Tuning a nanobody against a PD(D/E)XK endonuclease domain

The target was a PD(D/E)XK endonuclease domain-containing protein from Chloroflexota, and the sequence used may represent just one domain of it. The binding site consisted mainly of loops, along with the end of a helix and a few strand residues.

Target sequence: MGNTPNTDILCSNIEGTRFVHVQVKTFVPGGRTCSVGMKSEKNFGENFFWVLGGIPEPESKSDFVYYVIPSSVMAKEISKAHQAWLESPGKKGQEHNDSMIRIVTLPPHTSFTGWDVSEYQNRWDLIEQKLKE

Starting nanobody sequence: QVQLVESGGGSVQAGGSLRLSCAASGYTFSDYDYAWFRQAPGKGDERVAVIFTNSGKTNYADSVKGRFTISQDNAKNTVYLQMNSLKPEDTALYYCASADPDDPAGVVDNWGQGTQVTVSS

Here is the predicted structure of the unmutated complex.
């Protein structure tokens, strides 16, 4: 059954003795949000990272943008943001549905319910540290 | 698009109180949720208080719970931040913000220009 840890990329050191799992999600640079899905609420352990990659259009002047986020941080912050959504009513006072949508707000944009991922920009060192030794 | 104008900032001694106001103009006040953010010197933005306009529910940063109160006056299209027991650490530029309640990301879609609060020891 496909309920085991979901991995786009498995990284290892040269010796094959250390491993890091990477889940990749993409967005267009300058956009407000990146969709990460319900799996983002689960903490997959210390050797699992989310990489949110801003991939510019081929003709664009935008640079590539990357955020490297530990699974524990993603799980905690996404769960908090989704709970806040469920607890607040909509424009007409309606209850919000428990949907499959999970979203990271991207810098420089700011959220009433999310968190600021700026400290995770280009944090490839977090992955490298897990692969050492 | 909502236009937000803050007022009520100033200087106060520690332990004092101030009341900030955020006048919202636009088509419909109740179509938006409102929040106060602050930026202290050398720090990033902090979400201080949120009011969910259609329920009246509120949320506060831990650093201000019990001291600050966000409120609204729908007749005046105004959001307030009552700040009591002020500390030097509360010194910051305070911003009003709005977001669409139907946006699951809660992304801010309008900012005020800010009002300075300075708390001396």
């Amino acid at each position: 059954m496909g309920n085991t840890p979901n991995t786009d990329i498995l990284c290892s050191n040269i010796e094959g003795t250390r491993f890091v799992h990477v889940q990749v999600k993409t967005f267009v640079p300058g956009g407000r949000t990146c969709s990460v899905g319900m799996k983002s609420e689960k903490n997959f352990g210390e050797n699992f990272f989310w990489v949110l990659g801003g991939i510019p259009e081929p003709e664009s002047k935008s640079d590539f943008v990357y955020y490297v986020i530990p699974s524990s941080v993603m799980a905690k912050e996404i769960s908090k943001a989704h709970q806040a959504w469920l607890e607040s009513p909509g424009k007409k006072g309606q209850e919000h549905n428990d949907s499959m949508i999970r979203i990271v707000t991207l810098p420089p944009h700011t959220s009433f319910t999310g968190w600021d991922v700026s400290e995770y920009q280009n944090r490839w060192d977090l992955i490298e540290q897990k692969l050492k030794e | 698009q909502v236009q937000l104008v803050e007022s009520g900032g100033g200087s106060v001694q520690a332990g004092g109180s101030l009341r900030l106001s955020c006048a919202a103009s636009g088509y419909t006040f109740s179509d938006y949720d409102y929040a106060w953010f602050r930026q202290a010197p050398g720090k990033g933005d902090e979400r201080v208080a949120v009011i969910f306009t259609n329920s009246g529910k509120t949320n506060y940063a831990d650093s201000v719970k019990g001291r600050f109160t966000i409120s609204q006056d729908n007749a005046k299209n105004t959001v307030y931040l009552q700040m009591n027991s002020l500390k030097p650490e509360d010194t910051a530029l305070y911003y009003c913000a709005s977001a669409d309640p139907d946006d699951p990301a809660g992304v801010v879609d309008n900012w005020g220009q800010g009002t300075q609060v300075t708390v001396s020891s």

Numbering runs sequentially along each chain and follows no antibody scheme. In the starting model, the nanobody's three binding loops (CDR1, CDR2 and CDR3) and part of its framework met two main stretches of the target, Trp85 to His96 and His109 to Gly114. A script chose the replacements, and each candidate was built from, and compared with, the best design so far. All structures and outcomes here are model predictions, untested by experiment.

1. S98W was predicted to impair binding severely. The nanobody's Ser98, in CDR3, had only grazed the target's Phe112, and with tryptophan there the complex could not be modelled with confidence. A bulky indole ring may have been more than the base of this loop could hold, although no reliable structure was available to confirm that. Serine stayed.

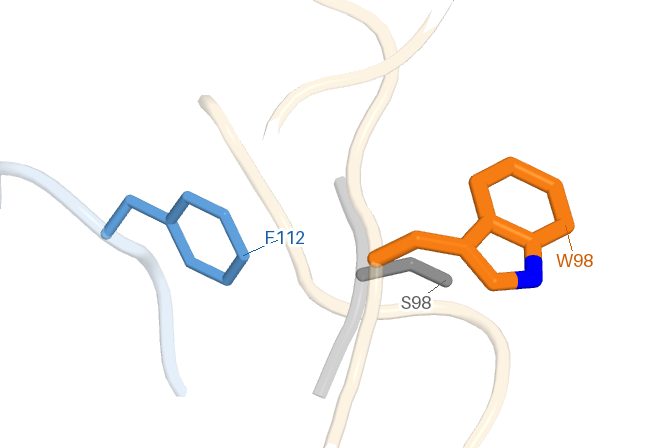
The S98W replacement beside the target's Phe112, with the old side chain in gray, the new one in orange and the target in blue. The close-ups each come from a single predicted structure, whose polar contacts are dashed; the description keeps to bonds found in a majority of the models.

2. With S55Y, the candidate was expected to be a weaker binder and was dropped. Ser55 in CDR2 had rested against the target's Pro89, while tyrosine kept that contact and also reached the target's Gly93. Aromatic rings often pack well on proline, so the contacts alone did not explain the setback. Touching more of the target was not enough.

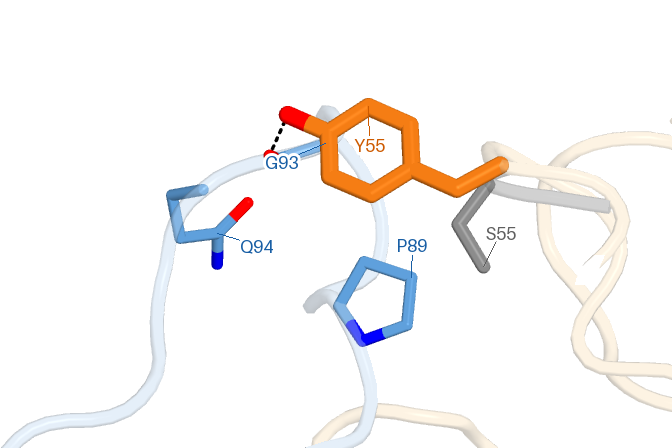
S55Y near Pro89, Gly93 and Gln94 of the target.

3. P101T came out ahead in the prediction. Pro101 in CDR3 had packed against the target's Gly90 and Lys91, with a backbone hydrogen bond to its His96. Threonine preserved all of this and added a hydrogen bond to the backbone of the target's Pro89. Unlike proline, threonine can donate hydrogen bonds, which plausibly suited a loop with exposed carbonyl groups. Nearby, the nanobody's Phe52 gained contact with the target's Thr113, and its Asp102 switched hydrogen-bond partners from the target's Gln94 to His96. In CDR2, Asn54 took over from Ser55 against the target's Pro89 but lost its bond to the Lys91 backbone. This became the best design so far.

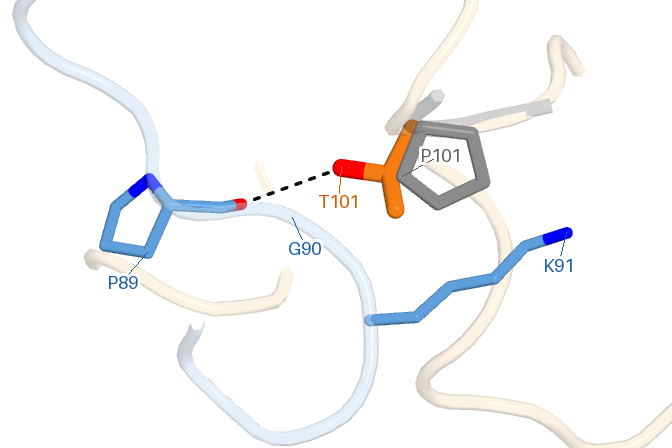
P101T alongside the target's Pro89, Gly90 and Lys91.

4. P104L fell far behind in the prediction and was discarded. Pro104 in CDR3 had lain against the target's Trp85 and Ile103. Leucine still touched Trp85, but exchanged Ile103 for the target's Ser99 and Ile101. Elsewhere, the nanobody's Lys57 lost its salt bridge with the target's Glu87. Both side chains are hydrophobic, so the likelier problem was shape: leucine projects farther and lacks the ring that restrains the backbone.

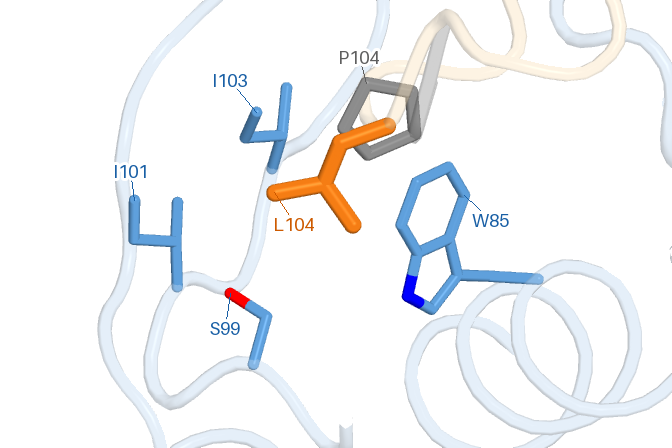
P104L among the target's Trp85, Ser99, Ile101 and Ile103.

5. D102N was predicted to weaken binding, so aspartate remained. Asp102 in CDR3 had packed on the target's Lys91 and hydrogen-bonded to its His96. Asparagine did both and also bonded to the Lys91 backbone. Since the two residues are nearly the same shape, the missing negative charge beside a positive lysine was a reasonable suspect, even though Asp102 had shown no direct salt bridge.

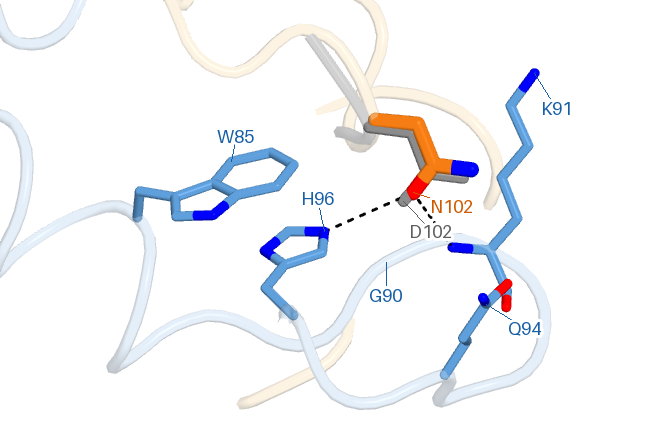
D102N with the target's Trp85, Lys91, Gln94 and His96 around it.

6. The P104D candidate was expected to be a much weaker binder and was rejected. Where the nanobody's proline had packed on the target's Trp85 and Ile103, aspartate left no trustworthy binding arrangement to inspect. It presumably combined two penalties, removing the rigid ring and bringing a charge that prefers water up against a hydrophobic surface.

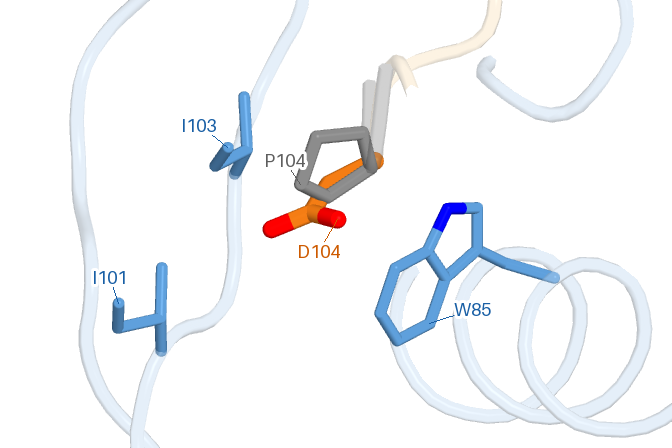
P104D near the target's Trp85, Ile101 and Ile103.

7. A97S left predicted binding essentially unchanged. Ala97, at the start of CDR3, had packed against the target's Phe112, and serine did the same. The added hydroxyl seemed small enough to fit but found no hydrogen-bond partner on the target. With no clear gain, alanine was retained.

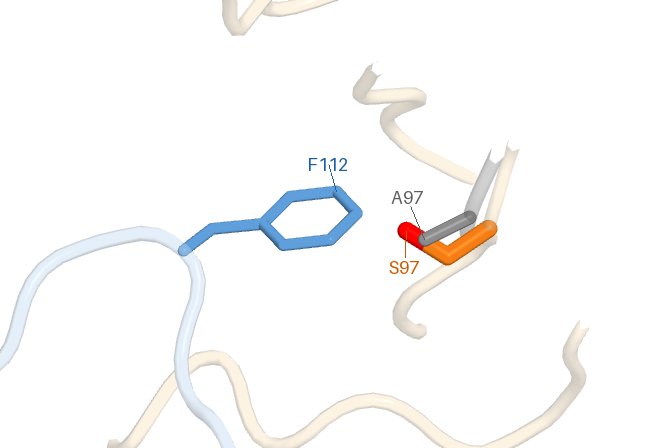
A97S next to the target's Phe112.

8. P104A came out behind in the prediction and was not kept. Alanine held on to the target's Trp85 but lost the contact that the nanobody's proline had made with the target's Ile103. The setback was milder than with leucine or aspartate. Together, these results suggested that a small nonpolar residue was the least disruptive substitute, while proline offered the best combination of compact packing and backbone restraint.

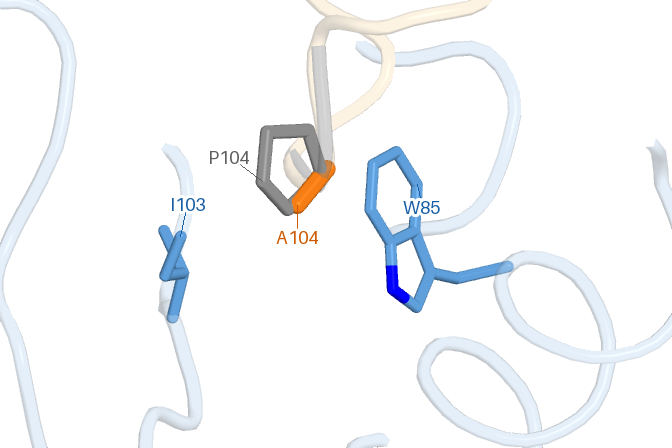
P104A facing the target's Trp85 and Ile103.

9. G106R was predicted to improve binding. Gly106 in CDR3 had contributed a backbone-to-backbone hydrogen bond with the target's Phe112. Arginine kept that bond and added packing against the target's Phe112 and Thr113. No salt bridge appeared, so the benefit may have come from a long, flexible side chain settling along surface that glycine left uncovered. Meanwhile, the nanobody's Thr101 moved its hydrogen bond from the backbone of the target's Pro89 to that of Lys91, on which it no longer packed. Carrying both P101T and G106R, this candidate became the best design so far.

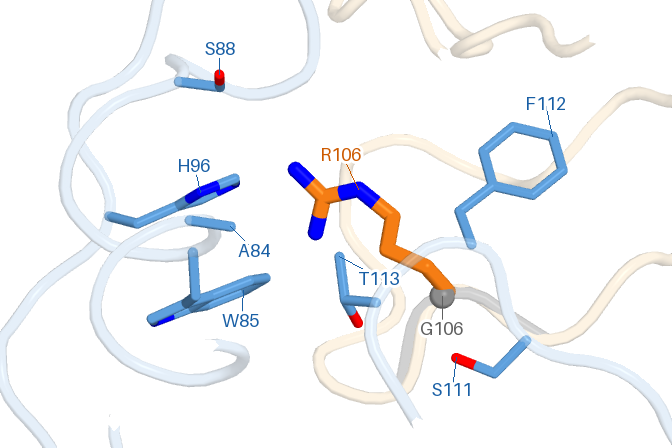
G106R amid the target's Trp85, Ser88, His96, Phe112 and Thr113.

10. For A99F, the prediction was a large loss of binding, and alanine stayed. Ala99 in CDR3 had packed on the target's Phe112, as did the new phenylalanine. However, the nanobody's Asp33, Ala35 and Phe37 all lost contact with that ring. New contacts, including the nanobody's Phe52 with Phe112 and its Asp33 with the target's Ser88, did not compensate. The larger side chain probably crowded the pocket in which the nanobody held Phe112.

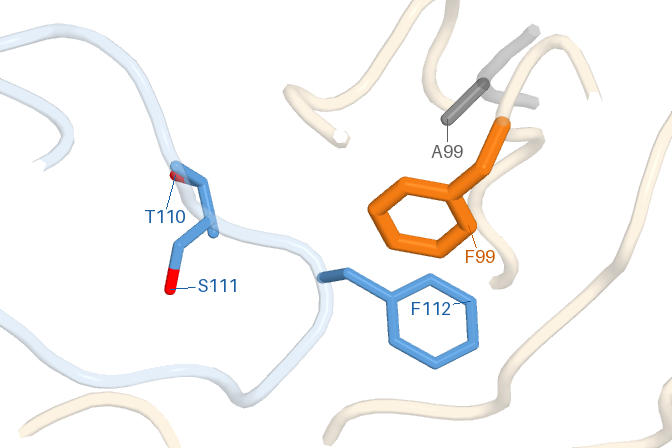
A99F beside the target's Thr110, Ser111 and Phe112.

11. A105G came out about level in the prediction. Ala105 in CDR3 had touched the target's Ile103 and made a backbone hydrogen bond to its Ser111. Glycine gave up the packing but kept the bond, which needs no side chain. The methyl group therefore appeared to contribute little, though removing it brought no advantage and the replacement was not adopted.

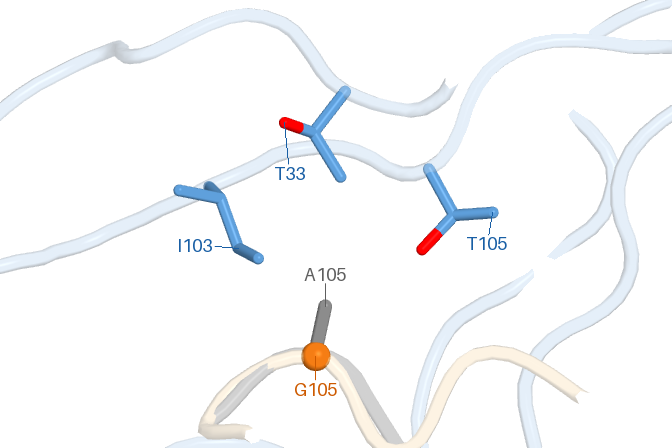
A105G near the target's Thr33, Ile103 and Thr105.

12. A35G also made little difference to predicted binding. Ala35, at the end of CDR1, had packed against the target's Phe112, which glycine hardly reached. The nanobody's Ala105 gained a backbone hydrogen bond to the target's Thr113. Either this offset the loss or the pocket could simply spare a methyl group. Alanine was kept.

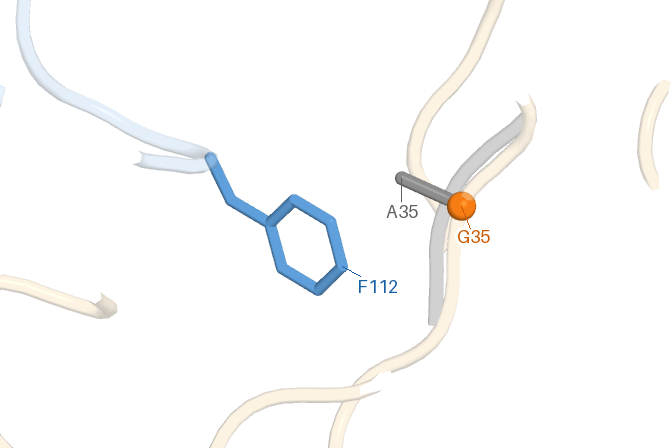
A35G and the target's Phe112.

13. With D102S, the nanobody was expected to bind more weakly, and the candidate was set aside. Its Asp102 had by now been packing on the target's Lys91 and hydrogen-bonding to both the Lys91 backbone and His96. The shorter serine merely brushed these residues and the target's Trp85. Reach may have mattered here, but the loss shared with asparagine was the negative charge.

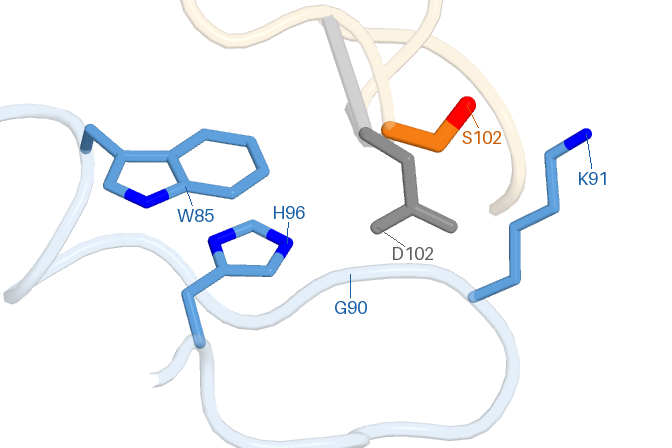
D102S near the target's Trp85, Gly90, Lys91 and His96.

14. N54T was predicted to be roughly neutral. Asn54 in CDR2 had packed on the target's Pro89 and hydrogen-bonded to the backbone of its Gly90. Threonine kept the packing and bonded to the Pro89 backbone instead. The nanobody's Asp102 gained a bond to the target's Gln94, while its Thr101 lost bonds to the target's Lys91 and His96, and its Phe52 left the target's Ser88. The exchanges apparently balanced out, and asparagine remained.

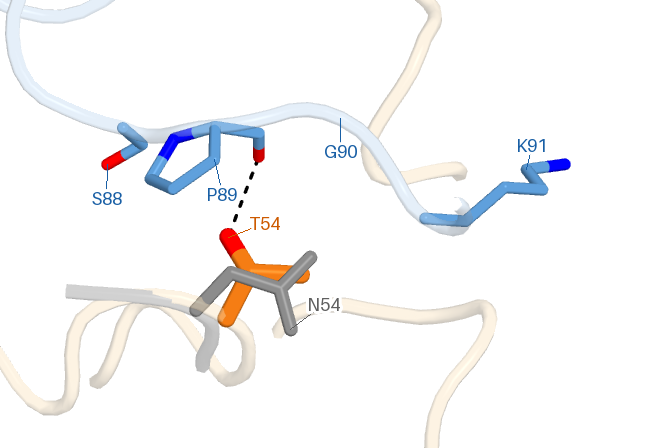
N54T along the target's loop of Ser88, Pro89, Gly90 and Lys91.

15. S98D was predicted to impair binding sharply and was rejected. The nanobody's serine had been only in marginal contact with the target's Phe112, and aspartate made no consistent contact at all. Farther away, the framework residue Arg47 lost its hydrogen bonds to the backbone of the target's Ser111 and Gly114, and the nanobody's Phe52 lost the target's Thr113. A new salt bridge from the nanobody's Asp109 to the target's Arg32 did not rescue the candidate. Given the tryptophan result too, Ser98 may have supported the shape of CDR3 in a way that tolerated neither bulk nor negative charge.

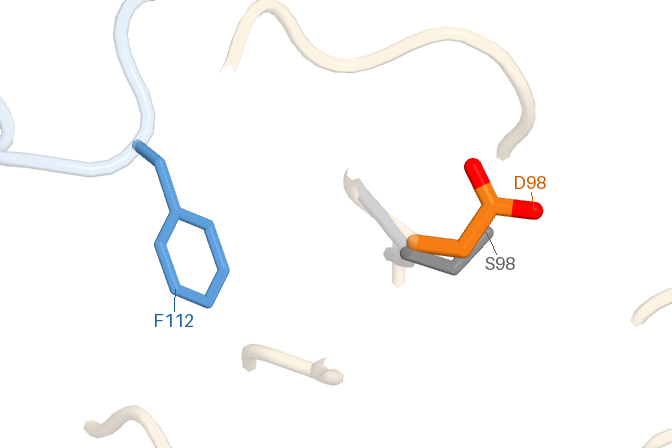
S98D shown with the target's Phe112.

16. The R106V candidate was expected to be a far weaker binder, so arginine stayed. Arg106 in CDR3 had combined a backbone hydrogen bond to the target's Phe112 with packing on Phe112 and Thr113, but valine yielded no dependable model of the complex. Lost packing alone seemed an unlikely cause, because glycine had been accommodated here. Valine branches right next to the backbone and may have obstructed a close approach that both glycine and arginine allowed.

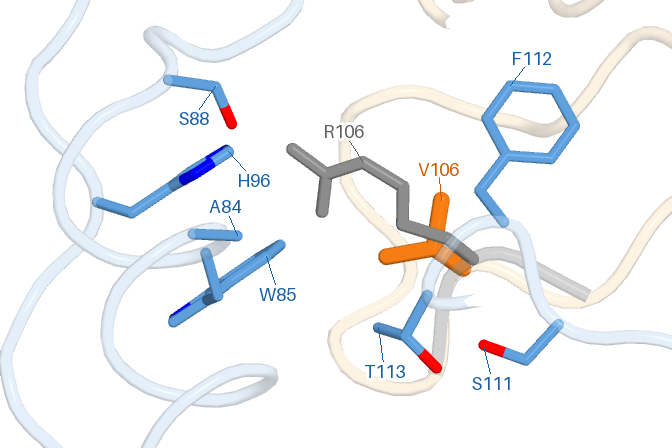
R106V among the target's Trp85, Ser88, Ser111, Phe112 and Thr113.

17. D100Y came out behind in the prediction and was not carried forward. Asp100 in CDR3 had formed a salt bridge with the target's Lys91, whereas tyrosine only packed against it. The nanobody's Thr101 shifted its hydrogen bond from the target's Lys91 back to Pro89, and its Lys57 stopped packing on the target's Glu87. As at nanobody position 102, the result suggested that Lys91 was better served by an acidic neighbour.

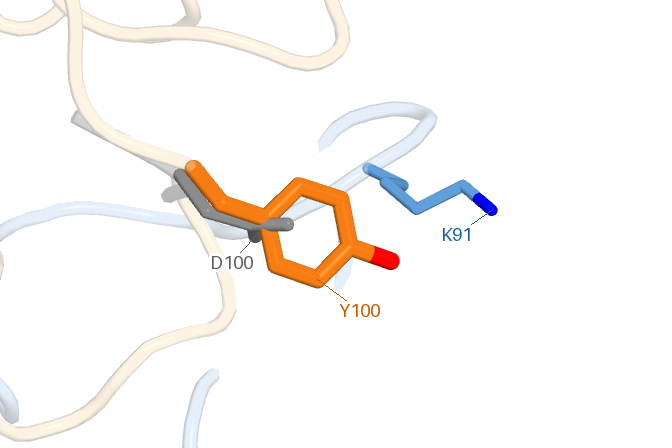
D100Y beside the target's Lys91.

18. S55F was predicted to impair binding greatly and was dropped. In the best design so far, Ser55 of CDR2 had hydrogen-bonded to the target's Ser88. Phenylalanine, which has no hydroxyl, packed on the target's Pro89 instead, while the nanobody's Arg106 picked up a bond to Ser88. Tyrosine had also fared poorly, though in an earlier design, so this spot appeared to suit a small polar residue better than an aromatic ring.

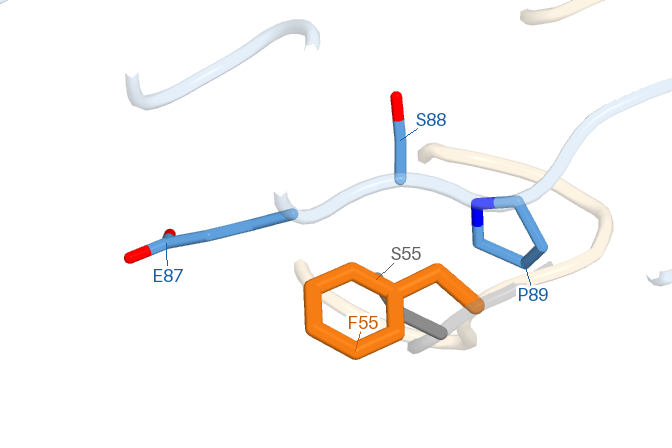
S55F near the target's Glu87, Ser88 and Pro89.

The best design overall was candidate 9, which carried P101T and G106R. It was predicted to be a much stronger binder than the starting nanobody, and its interface was modelled with confidence.

Final nanobody sequence: QVQLVESGGGSVQAGGSLRLSCAASGYTFSDYDYAWFRQAPGKGDERVAVIFTNSGKTNYADSVKGRFTISQDNAKNTVYLQMNSLKPEDTALYYCASADTDDPARVVDNWGQGTQVTVSS

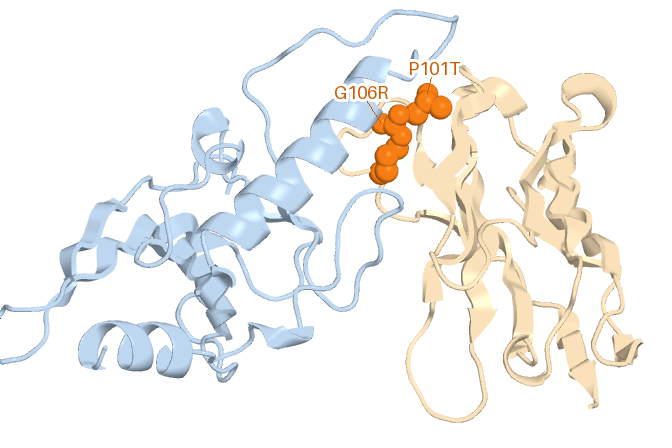
The whole final complex, with the target in pale blue, the nanobody in pale orange and the side chains changed by P101T and G106R as orange spheres.

The predictions favored a snug pocket for the target's Phe112, lined by the nanobody's Asp33, Ala35, Phe37, Arg47, Val50, Ala97, Ala99 and Val108. Small changes at positions 35 and 97 were tolerated, but an aromatic ring at 99 was not. The target's backbone from Thr110 to Gly114 was held by hydrogen bonds from the nanobody's Arg47, Arg106 and Val108. At nanobody position 106, a long side chain with an unbranched base did best.

Around the target's Ser88 to His96 loop, the predictions favored polar nanobody residues: threonine at 101, asparagine or threonine at 54, serine at 55, and aspartates at 100 and 102 beside the target's Lys91. Against the target's Trp85, they favored the compact ring of the nanobody's Pro104. The nanobody changes to avoid were aromatics at 55 or 99, bulk or negative charge at 98, valine at 106, and the loss of Pro104, Asp100 or Asp102.